Interviewer: What surface of the target does this antibody Fv cover?

Designer: A largely helical face of an acyl carrier protein from Myxococcia, along with neighbouring loops. It is rich in acidic side chains, with exposed hydrophobic ones among them. Every structure and every change in binding here is a computed prediction, and none has been measured.

Interviewer: The target sequence is: MSRAEILGRIQLMMKELFELDSVRVQPDARLVEDLELDSLDAIDLAVKVEETTGLAFDEARIRELRTVDDVIVAIEGIVSAQGLPALRSLAPAQTDR

The starting design is: VH: QVQLLESGGGLVQPGGSLRLSCAASGFTSSFPRMSWVRQAPGKGLEWVSGIFVGLGLTYYADSVKGRFTISRDNSKNTLYLQMNSLRAEDTAVYYCARRVRDVKENKRGEYWGQGTLVTVSS VL: QSVLTQPPSASGTPGQRVTISCSGSSSFSAVDSVSWYQQLPGTAPKLLIYKNGKRASGVPDRFSGSKSGTSASLAISGLQSEDEADYYCSAFLLRDFSWVFGGGTKLTVL

Co-folded model of the target and the binder:
């Protein structure tokens, strides 16, 4: 799975979660300073990634995220280690309650 | 229309147990994050526990860790707080709260229930 | 012992501007993203401000927030009698994965 495909999926998640235009969601964008996300938003993103892809972020990984590129790299690493059953879908987030 | 309703509070002896429920209705948000927050009589707010949807990410205040368990039944749209080994210091009104997003205004909001009173006394 | 410190009380007269402070310890980054809550007597808390200065849905413009360093402030302009309430600052501490509240400030409208 390519880096551009991962970025595209992140852009869809960010638009759904935070109403961010995809033009703002670029690899060099800083999550807090450029995209105005706080630490609660970072957790919501991690939860969304888990719901749609099956890829789990651990707590330490969440704390290390600073840029969109950090999210891309984290997903690339997990994809290499775990495979991709859940990445088959880019559907909007669903309430699972 | 949109509502959170807590129940299950009451009087219990130290060392006892209670299970609180928070029934949610009317929500259409796709990004539910839910928490329990308590307030001892005449005191301030204290976060107790939170659940982040998906793979069971749950968190607890140090004061309740190991004694309380947060859970959710998605089929009943209900959040629970199982409270074991209760102490006098657990006496409080317990609120459930849920973060929402107002898509039209692109703003964050929250809904809180009315609270349920837990009294731990011998 | 609250990670976030607020004055226990504040007061003002109708029409005035009042501010309520919230400060974290210099050894913590607890104030990097601050929320503010209003609690009217006998009711559940209501979110007013999130991300330091963004107003929650339905909150009037006379409520504003700001942050500088490890300190934050809630300002209420055009003070009204219905603003008499307890006010709490709040933050999420990512290191501890915990949501914390300040001790609260009782605002009296004279």
């Amino acid at each position: 799975m390519s880096r551009a495909e991962i970025l595209g999926r992140i852009q869809l998640m960010m638009k759904e979660l935070f109403e961010l235009d995809s033009v703002r969601v670029q690899p060099d964008a800083r999550l807090v300073e450029d995209l105005e996300l706080d630490s609660l938003d970072a957790i919501d993103l991690a939860v969304k990634v888990e719901e749609t892809t099956g890829l789990a972020f651990d707590e330490a990984r969440i704390r290390e995220l600073r840029t969109v590129d950090d999210v891309i790299v984290a997903i690339e690493g997990i994809v290499s280690a775990q495979g991709l059953p859940a990445l088959r879908s880019l559907a909007p987030a669903q309430t699972d309650r | 229309q949109v509502q959170l309703l807590e129940s299950g509070g009451g009087l219990v002896q130290p060392g006892g147990s209670l299970r609180l429920s928070c029934a949610a209705s009317g929500f259409t948000s796709s990004f539910p994050r839910m928490s329990w927050v308590r307030q001892a009589p005449g005191k301030g707010l204290e976060w107790v526990s939170g659940i982040f949807v998906g793979l069971g990410l749950t968190y607890y205040a140090d004061s309740v860790k190991g004694r309380f368990t947060i859970s959710r039944d998605n089929s009943k749209n209900t959040l629970y707080l199982q409270m074991n080994s209760l102490r006098a210091e657990d006496t409080a009104v317990y609120y459930c709260a849920r973060r929402v997003r107002d898509v039209k205004e692109n703003k964050r909001g929250e809904y809180w229930g009315q609270g349920t009173l837990v009294t731990v006394s011998s | 012992q609250s990670v976030l410190t607020q004055p226990p009380s504040a007061s003002g007269t109708p029409g005035q501007r009042v501010t309520i402070s919230c400060s974290g310890s210099s050894s913590f980054s607890a104030v990097d993203s601050v929320s503010w809550y209003q609690q009217l007597p006998g009711t559940a808390p209501k979110l007013l401000i999130y991300k330091n200065g963004k107003r929650a849905s339905g909150v009037p413009d006379r409520f504003s927030g700001s942050k500088s360093g490890t300190s934050a402030s809630l300002a209420i302009s055009g003070l009204q009698s219905e603003d008499e309430a307890d006010y709490y600052c709040s933050a999420f501490l990512l290191r501890d994965f915990s949501w914390v509240f300040g001790g609260g400030t009782k605002l009296t409208v004279l």

How are the residues named?

Designer: Numbering runs sequentially along each chain, without an antibody scheme. Binder residues carry VH or VL, and the rest belong to the target. Each variant is built on, and compared with, the working design, meaning the best so far.

Interviewer: What does VH G54R + L55H do?

Designer: The predicted effect is negative. In CDR-H2, VH Gly54 has no lasting contact and VH Leu55 only grazes Glu50 and Ala56. The variant cannot be placed reliably on the target, so its contacts are unknown and neither mutation can be singled out.

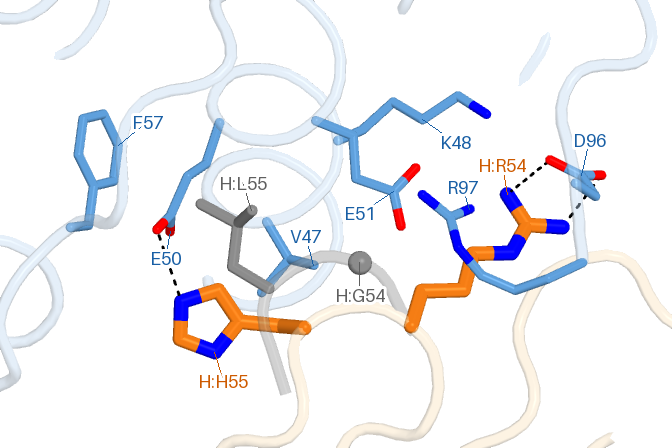
VH G54R + L55H near target Val47, Glu50 and Glu51, with old side chains gray, new ones orange and target residues blue. Here and below, any dashes link polar atoms that lie close in one sampled model; the text counts only contacts that most of the models share.

Interviewer: And VH G54S + VL S33A?

Designer: This pair is expected to hurt. VL Ser33, in CDR-L1, hydrogen-bonds to Asp38, and alanine lacks the hydroxyl for that. Replacing VH Gly54 may also restrict its loop. Either could matter, but no dependable model of the complex emerges.

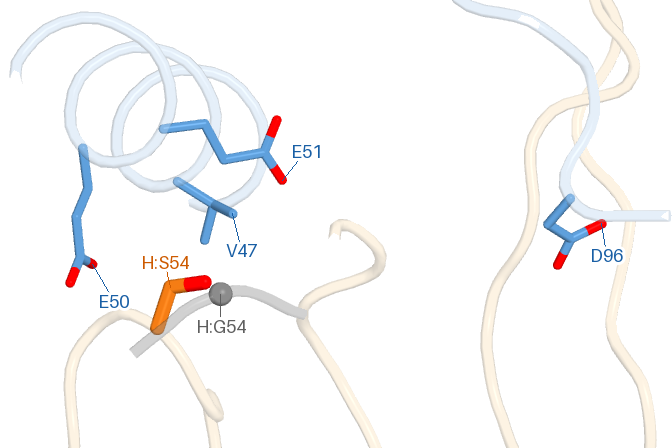
VH G54S with target Val47, Glu50 and Glu51.

Interviewer: How about VH L57F + VL F97K?

Designer: The prediction is negative, with the binding position uncertain. VH Leu57 has no regular partner, whereas VL Phe97, in CDR-L3, lies against Ile43, Glu59 and Arg63. Lysine would trade that broad ring for a positive charge near Arg63, a plausible cost, though the VH mutation may contribute.

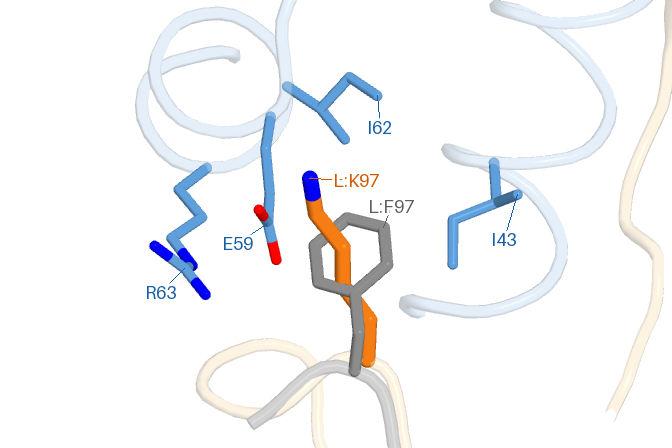
VL F97K, laid onto the earlier design's pose, with target Ile43, Glu59, Ile62 and Arg63.

Interviewer: What happens with VL R95S + W99F?

Designer: Together they are expected to help, and the variant becomes the working design. Both sit in CDR-L3. VL Ser95 keeps the backbone hydrogen bond to Arg63 while removing a positive charge near it. VL Phe99 rests against Leu40, where the larger tryptophan made no consistent contact, and VH Arg33 gains a salt bridge to Asp44. The credit cannot be divided between the mutations.

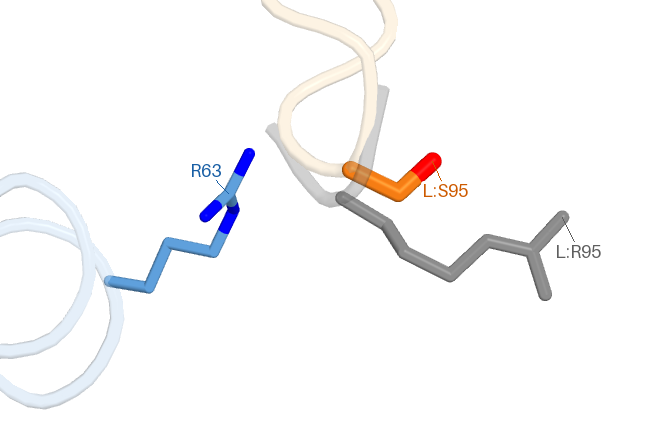
VL R95S beside target Arg63.

Interviewer: What about VL S98L, in the same loop?

Designer: Its predicted effect is negative. Neither serine nor leucine engages the target, yet the binder shifts. VH Phe52 gains Leu40, but VH Leu55 leaves Glu50, and the hydrogen bonds from VH Tyr59 to Glu59 and from VH Arg101 to the Glu16 backbone disappear. The added bulk may act indirectly, through loop shape.

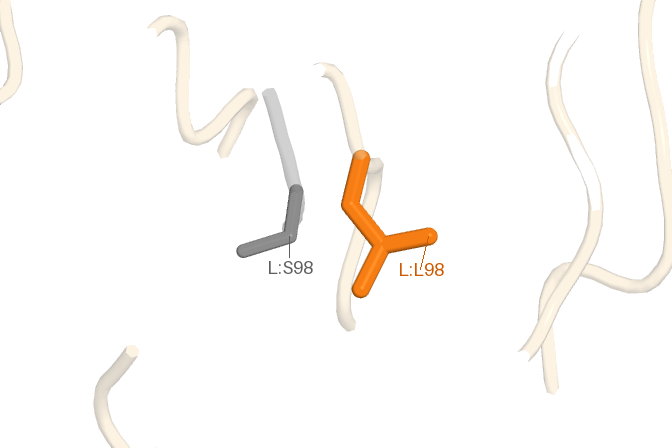
VL S98L, with no target residue close enough to draw.

Interviewer: What does VL D32S bring?

Designer: It is expected to hurt badly. VL Asp32, in CDR-L1, sits near the like-charged Asp38, but also hydrogen-bonds to the side chain and backbone of Ser39. With serine, the model finds no convincing placement. I infer that those bonds are worth more than relief from the repulsion.

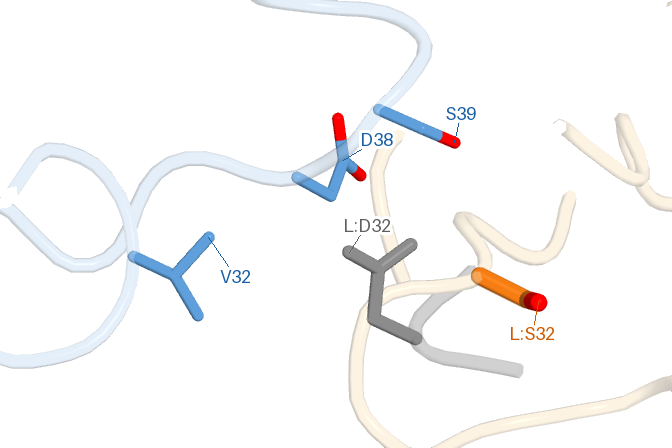
VL D32S with target Val32, Asp38 and Ser39.

Interviewer: And VH R101T, in CDR-H3?

Designer: The predicted effect is neutral, so the working design stays. VH Arg101 touches Leu17, hydrogen-bonds to the Glu16 and Leu17 backbones and forms a salt bridge with Glu19. Threonine merely brushes Asp96. The contacts don't explain why so much can go at so little cost.

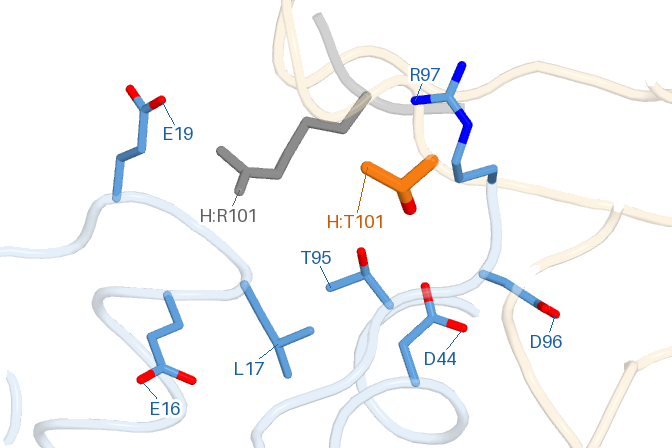
VH R101T with target Glu16, Leu17, Glu19 and Asp96.

Interviewer: How does VL S33Y + S95E fare?

Designer: The prediction is strongly negative, and no trustworthy arrangement appears. Tyrosine may be too large for the spot where VL Ser33 bonds to Asp38. Glutamate adds negative charge against an acidic target, at a position that had bonded to Arg63 through its backbone. Their effects cannot be separated.

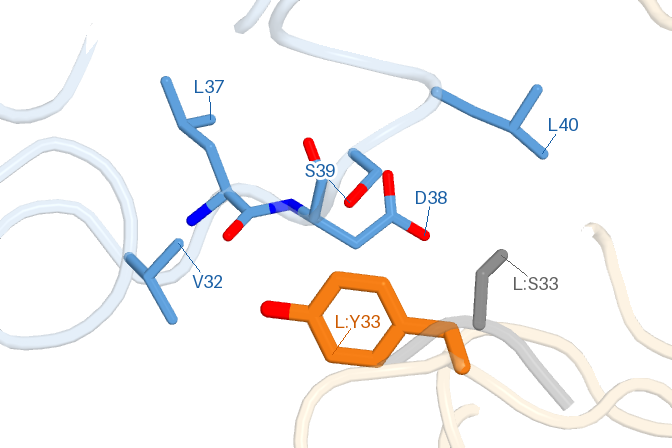
VL S33Y, laid onto the earlier design's pose, with target Leu37, Asp38, Ser39 and Leu40.

Interviewer: What about VH R108W?

Designer: That mutation is expected to hurt. VH Arg108, in CDR-H3, forms a salt bridge with Asp41, while tryptophan leans on Phe18 and the binder moves. VH Phe52 picks up Leu40 and VH Val53 reaches Leu17 and Asp44, but contacts with Glu50, Glu59 and Glu16 go. The new packing apparently cannot replace the charge pair and the earlier fit.

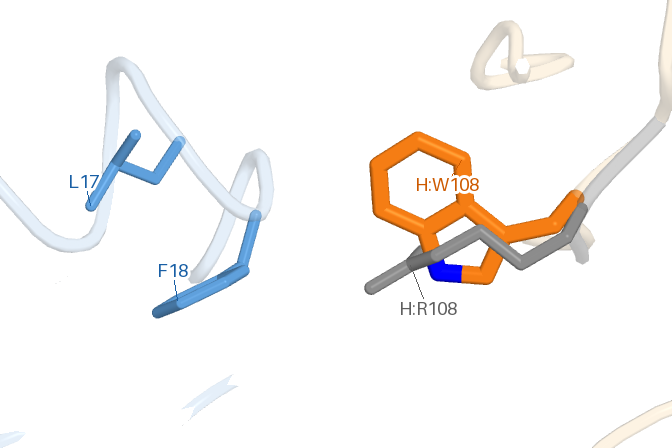
VH R108W with target Leu17 and Phe18, the old binder laid onto the new pose.

Interviewer: And VH Y59L + R108L?

Designer: Here the predicted effect is negative. VH Tyr59's hydrogen bond to Glu59 and VH Arg108's salt bridge to Asp41 both vanish, and neither leucine finds a partner. The binder shifts, losing VH Arg101's bond to Glu16 and VL Phe92's contact with Ser39. This fits a preference for positive charge near Asp41, without isolating it.

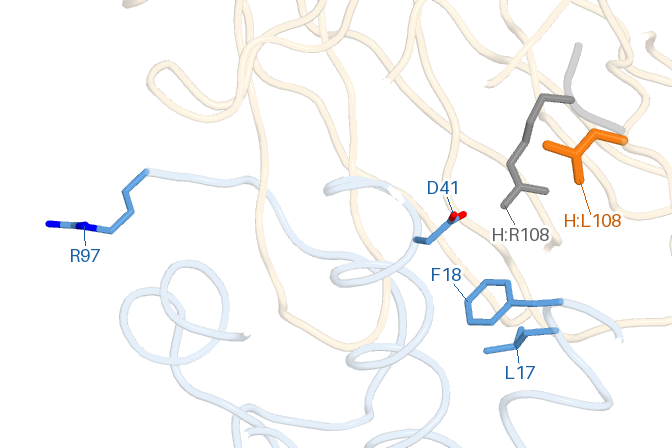
VH R108L with target Leu17, Phe18 and Asp41.

Interviewer: What does VH R33S do in CDR-H1?

Designer: It is expected to help, and it joins the working design. The arginine's salt bridge to Asp44 is lost and serine makes no lasting contact, but VH Arg99 now lies against Leu40. Perhaps the two arginines crowded each other near Asp44, and removing one lets the other settle.

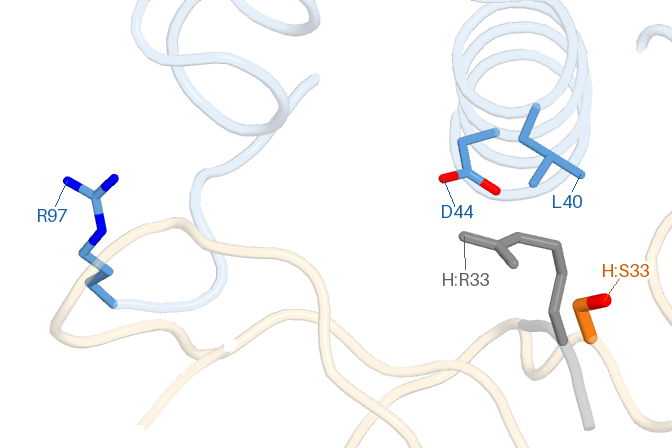
VH R33S with target Leu40, Asp44 and Arg97.

Interviewer: What is the outcome for VL D32G?

Designer: A negative predicted effect. Glycine removes the repulsion with Asp38, but also the packing against it and the hydrogen bonds to Ser39. As with serine, losing the carboxylate seems to cost more than it saves.

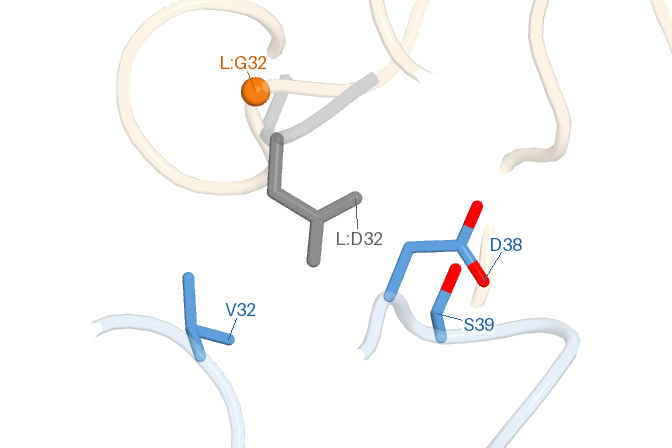
VL D32G with target Val32, Asp38 and Ser39.

Interviewer: How about VL L94Y + F97V?

Designer: They are expected to hurt considerably. VL Tyr94 keeps leucine's contacts with Ser39 and Arg63 and adds hydrogen bonds to the Ile62 and Arg63 backbones. VL Val97, however, loses Ile43 and Ile62 and scarcely reaches Glu59 and Arg63. Elsewhere VH Asn106 gains Phe18, while VH contacts with Glu51, Glu59 and Leu40 go. I suspect the missing ring, though neither mutation appears alone.

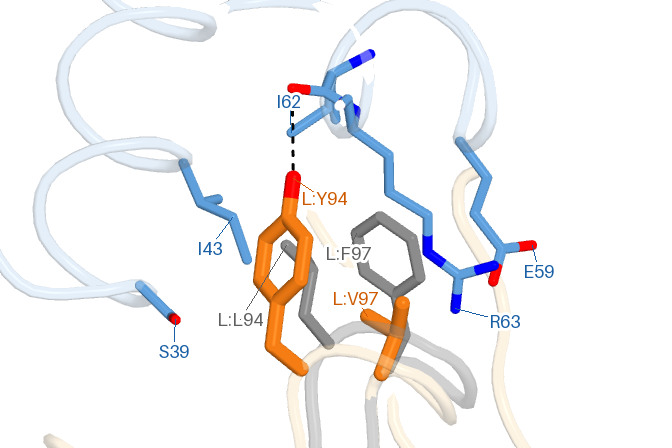
VL L94Y + F97V with target Ser39, Ile43, Glu59, Ile62 and Arg63.

Interviewer: And VH R108A + VL F92R?

Designer: The predicted effect is large and negative. VH Ala108 gives up salt bridges to Asp38 and Asp41, plus contact with Leu40. In CDR-L3, VL Phe92 covered Ser39, Leu40 and Ile43, whereas arginine only hydrogen-bonds to Ser39. The binder slides into some new contacts, but VH Arg99 loses Asp44 and VL Leu94 loses its bond to Arg63. Charge pairing and hydrophobic cover probably both suffer.

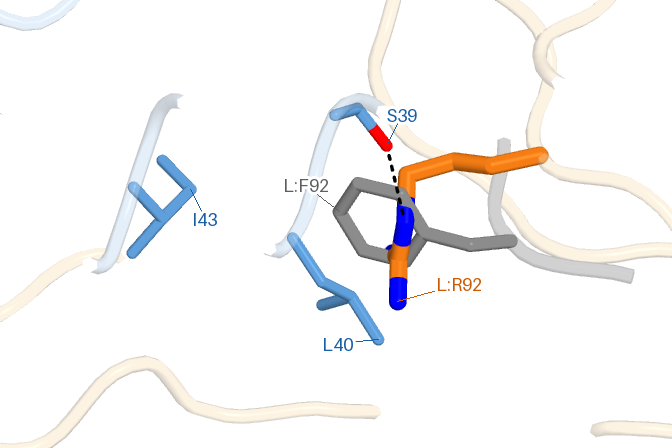
VL F92R with target Ser39, Leu40 and Ile43.

Interviewer: What does VL K51D do in CDR-L2?

Designer: It is expected to hurt a great deal. The lysine touches Asp38 and forms a salt bridge with Asp41. Aspartate still touches Asp38 and hydrogen-bonds to Ser39, but the binder adopts a different pose. Reversing the charge beside these aspartates likely turns attraction into repulsion.

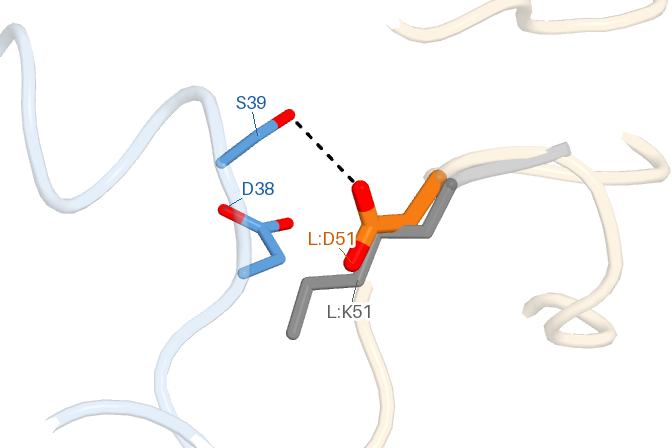
VL K51D with target Asp38 and Ser39, the old binder laid onto the new pose.

Interviewer: What about VH L55F?

Designer: The prediction is essentially unchanged, and leucine stays. VH Leu55 now sits against Ala46 and Val47, with a backbone hydrogen bond to Glu50. Phenylalanine only skims Glu50, and VH Phe31 loses Val47. This edge of the interface seems to contribute little.

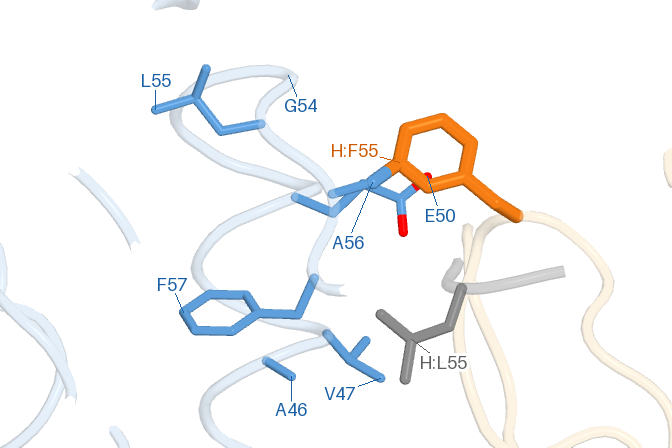
VH L55F with target Ala46, Val47 and Glu50.

Interviewer: And VH E105G + VL V31G?

Designer: The predicted effect is positive, making this the working design. Neither old residue held a contact. Through their backbones, VH Gly105 in CDR-H3 now hydrogen-bonds to Glu19, and VL Gly31 in CDR-L1 to Ser39. VH Asn106 gains Phe18 and VL Asp32 no longer crowds Asp38, although VH Tyr59 loses Glu59. Glycine may let both loops approach more closely, and shedding a glutamate should suit this acidic surface, but their shares are unknown.

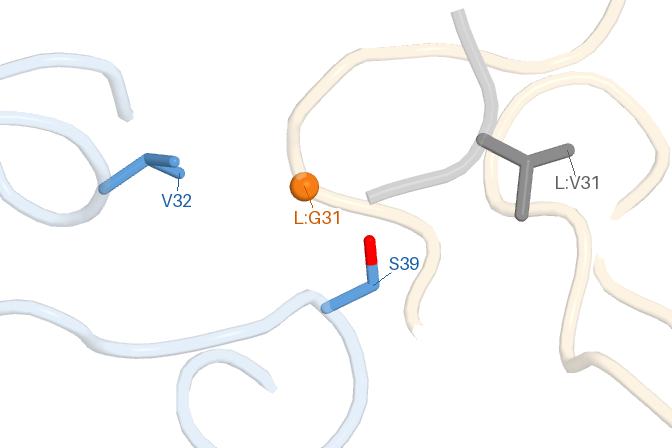
VL V31G with target Val32 and Ser39, the old binder laid onto the new pose.

Interviewer: How does VH R99P fare?

Designer: It is expected to hurt. Proline keeps neither the arginine's contact with Leu40 nor its salt bridge to Asp44. Further along CDR-H3, VH Gly105 loses Glu19 and VH Asn106 loses Phe18, suggesting that the rigid residue also reshapes the loop.

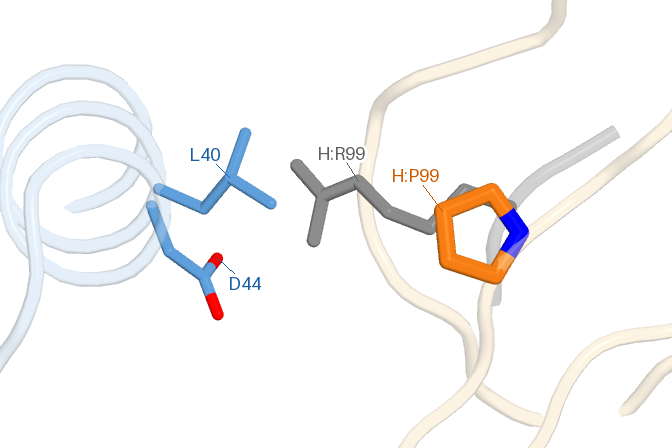
VH R99P with target Leu40 and Asp44.

Interviewer: Which design is best overall?

Designer: The one carrying VH R33S + E105G and VL V31G + R95S + W99F. It is predicted to bind far better than the starting design, and its interface is modelled with confidence.

Its sequence is: VH: QVQLLESGGGLVQPGGSLRLSCAASGFTSSFPSMSWVRQAPGKGLEWVSGIFVGLGLTYYADSVKGRFTISRDNSKNTLYLQMNSLRAEDTAVYYCARRVRDVKGNKRGEYWGQGTLVTVSS VL: QSVLTQPPSASGTPGQRVTISCSGSSSFSAGDSVSWYQQLPGTAPKLLIYKNGKRASGVPDRFSGSKSGTSASLAISGLQSEDEADYYCSAFLLSDFSFVFGGGTKLTVL

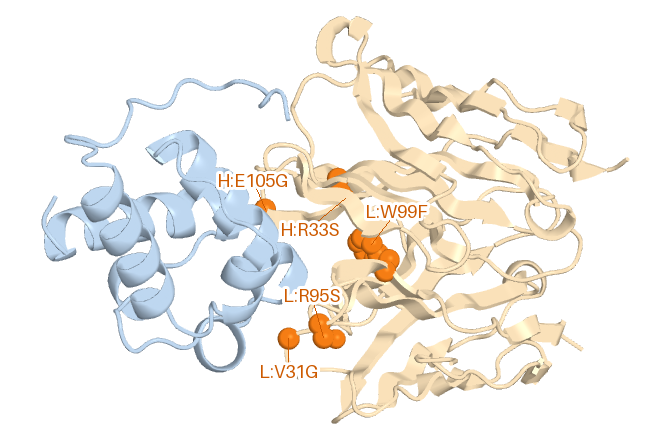
The whole final complex, target pale blue and binder pale orange, with side chains that differ from the start as orange spheres.

Interviewer: So what does this target want from a binder?

Designer: The predictions favor well-placed positive charge at Asp38, Asp41 and Asp44, supplied by VL Lys51, VH Arg108 and VH Arg99. VH Arg101 also reaches Asp41 and Asp44 in this design, though it was dispensable earlier. More charge is not automatically better, since VH position 33 does better with serine than arginine.

They favor aromatic cover over Leu40 and Ile43 from VL Phe92, Phe97 and Phe99, although those positions only changed in pairs with others. Around Asp38 and Ser39, they favor compact hydrogen-bonding partners: VL Asp32, VL Ser33 and the backbone of VL Gly31. Backbone bonds also serve Arg63, from VL Leu94 and Ser95, and Glu19, from VH Gly105.

What they disfavor is an acid at VL position 51, losing the carboxylate at VL 32, hydrophobic replacements for VH Arg108, proline at VH 99, leucine at VL 98, and variants that strip the rings from the hydrophobic patch.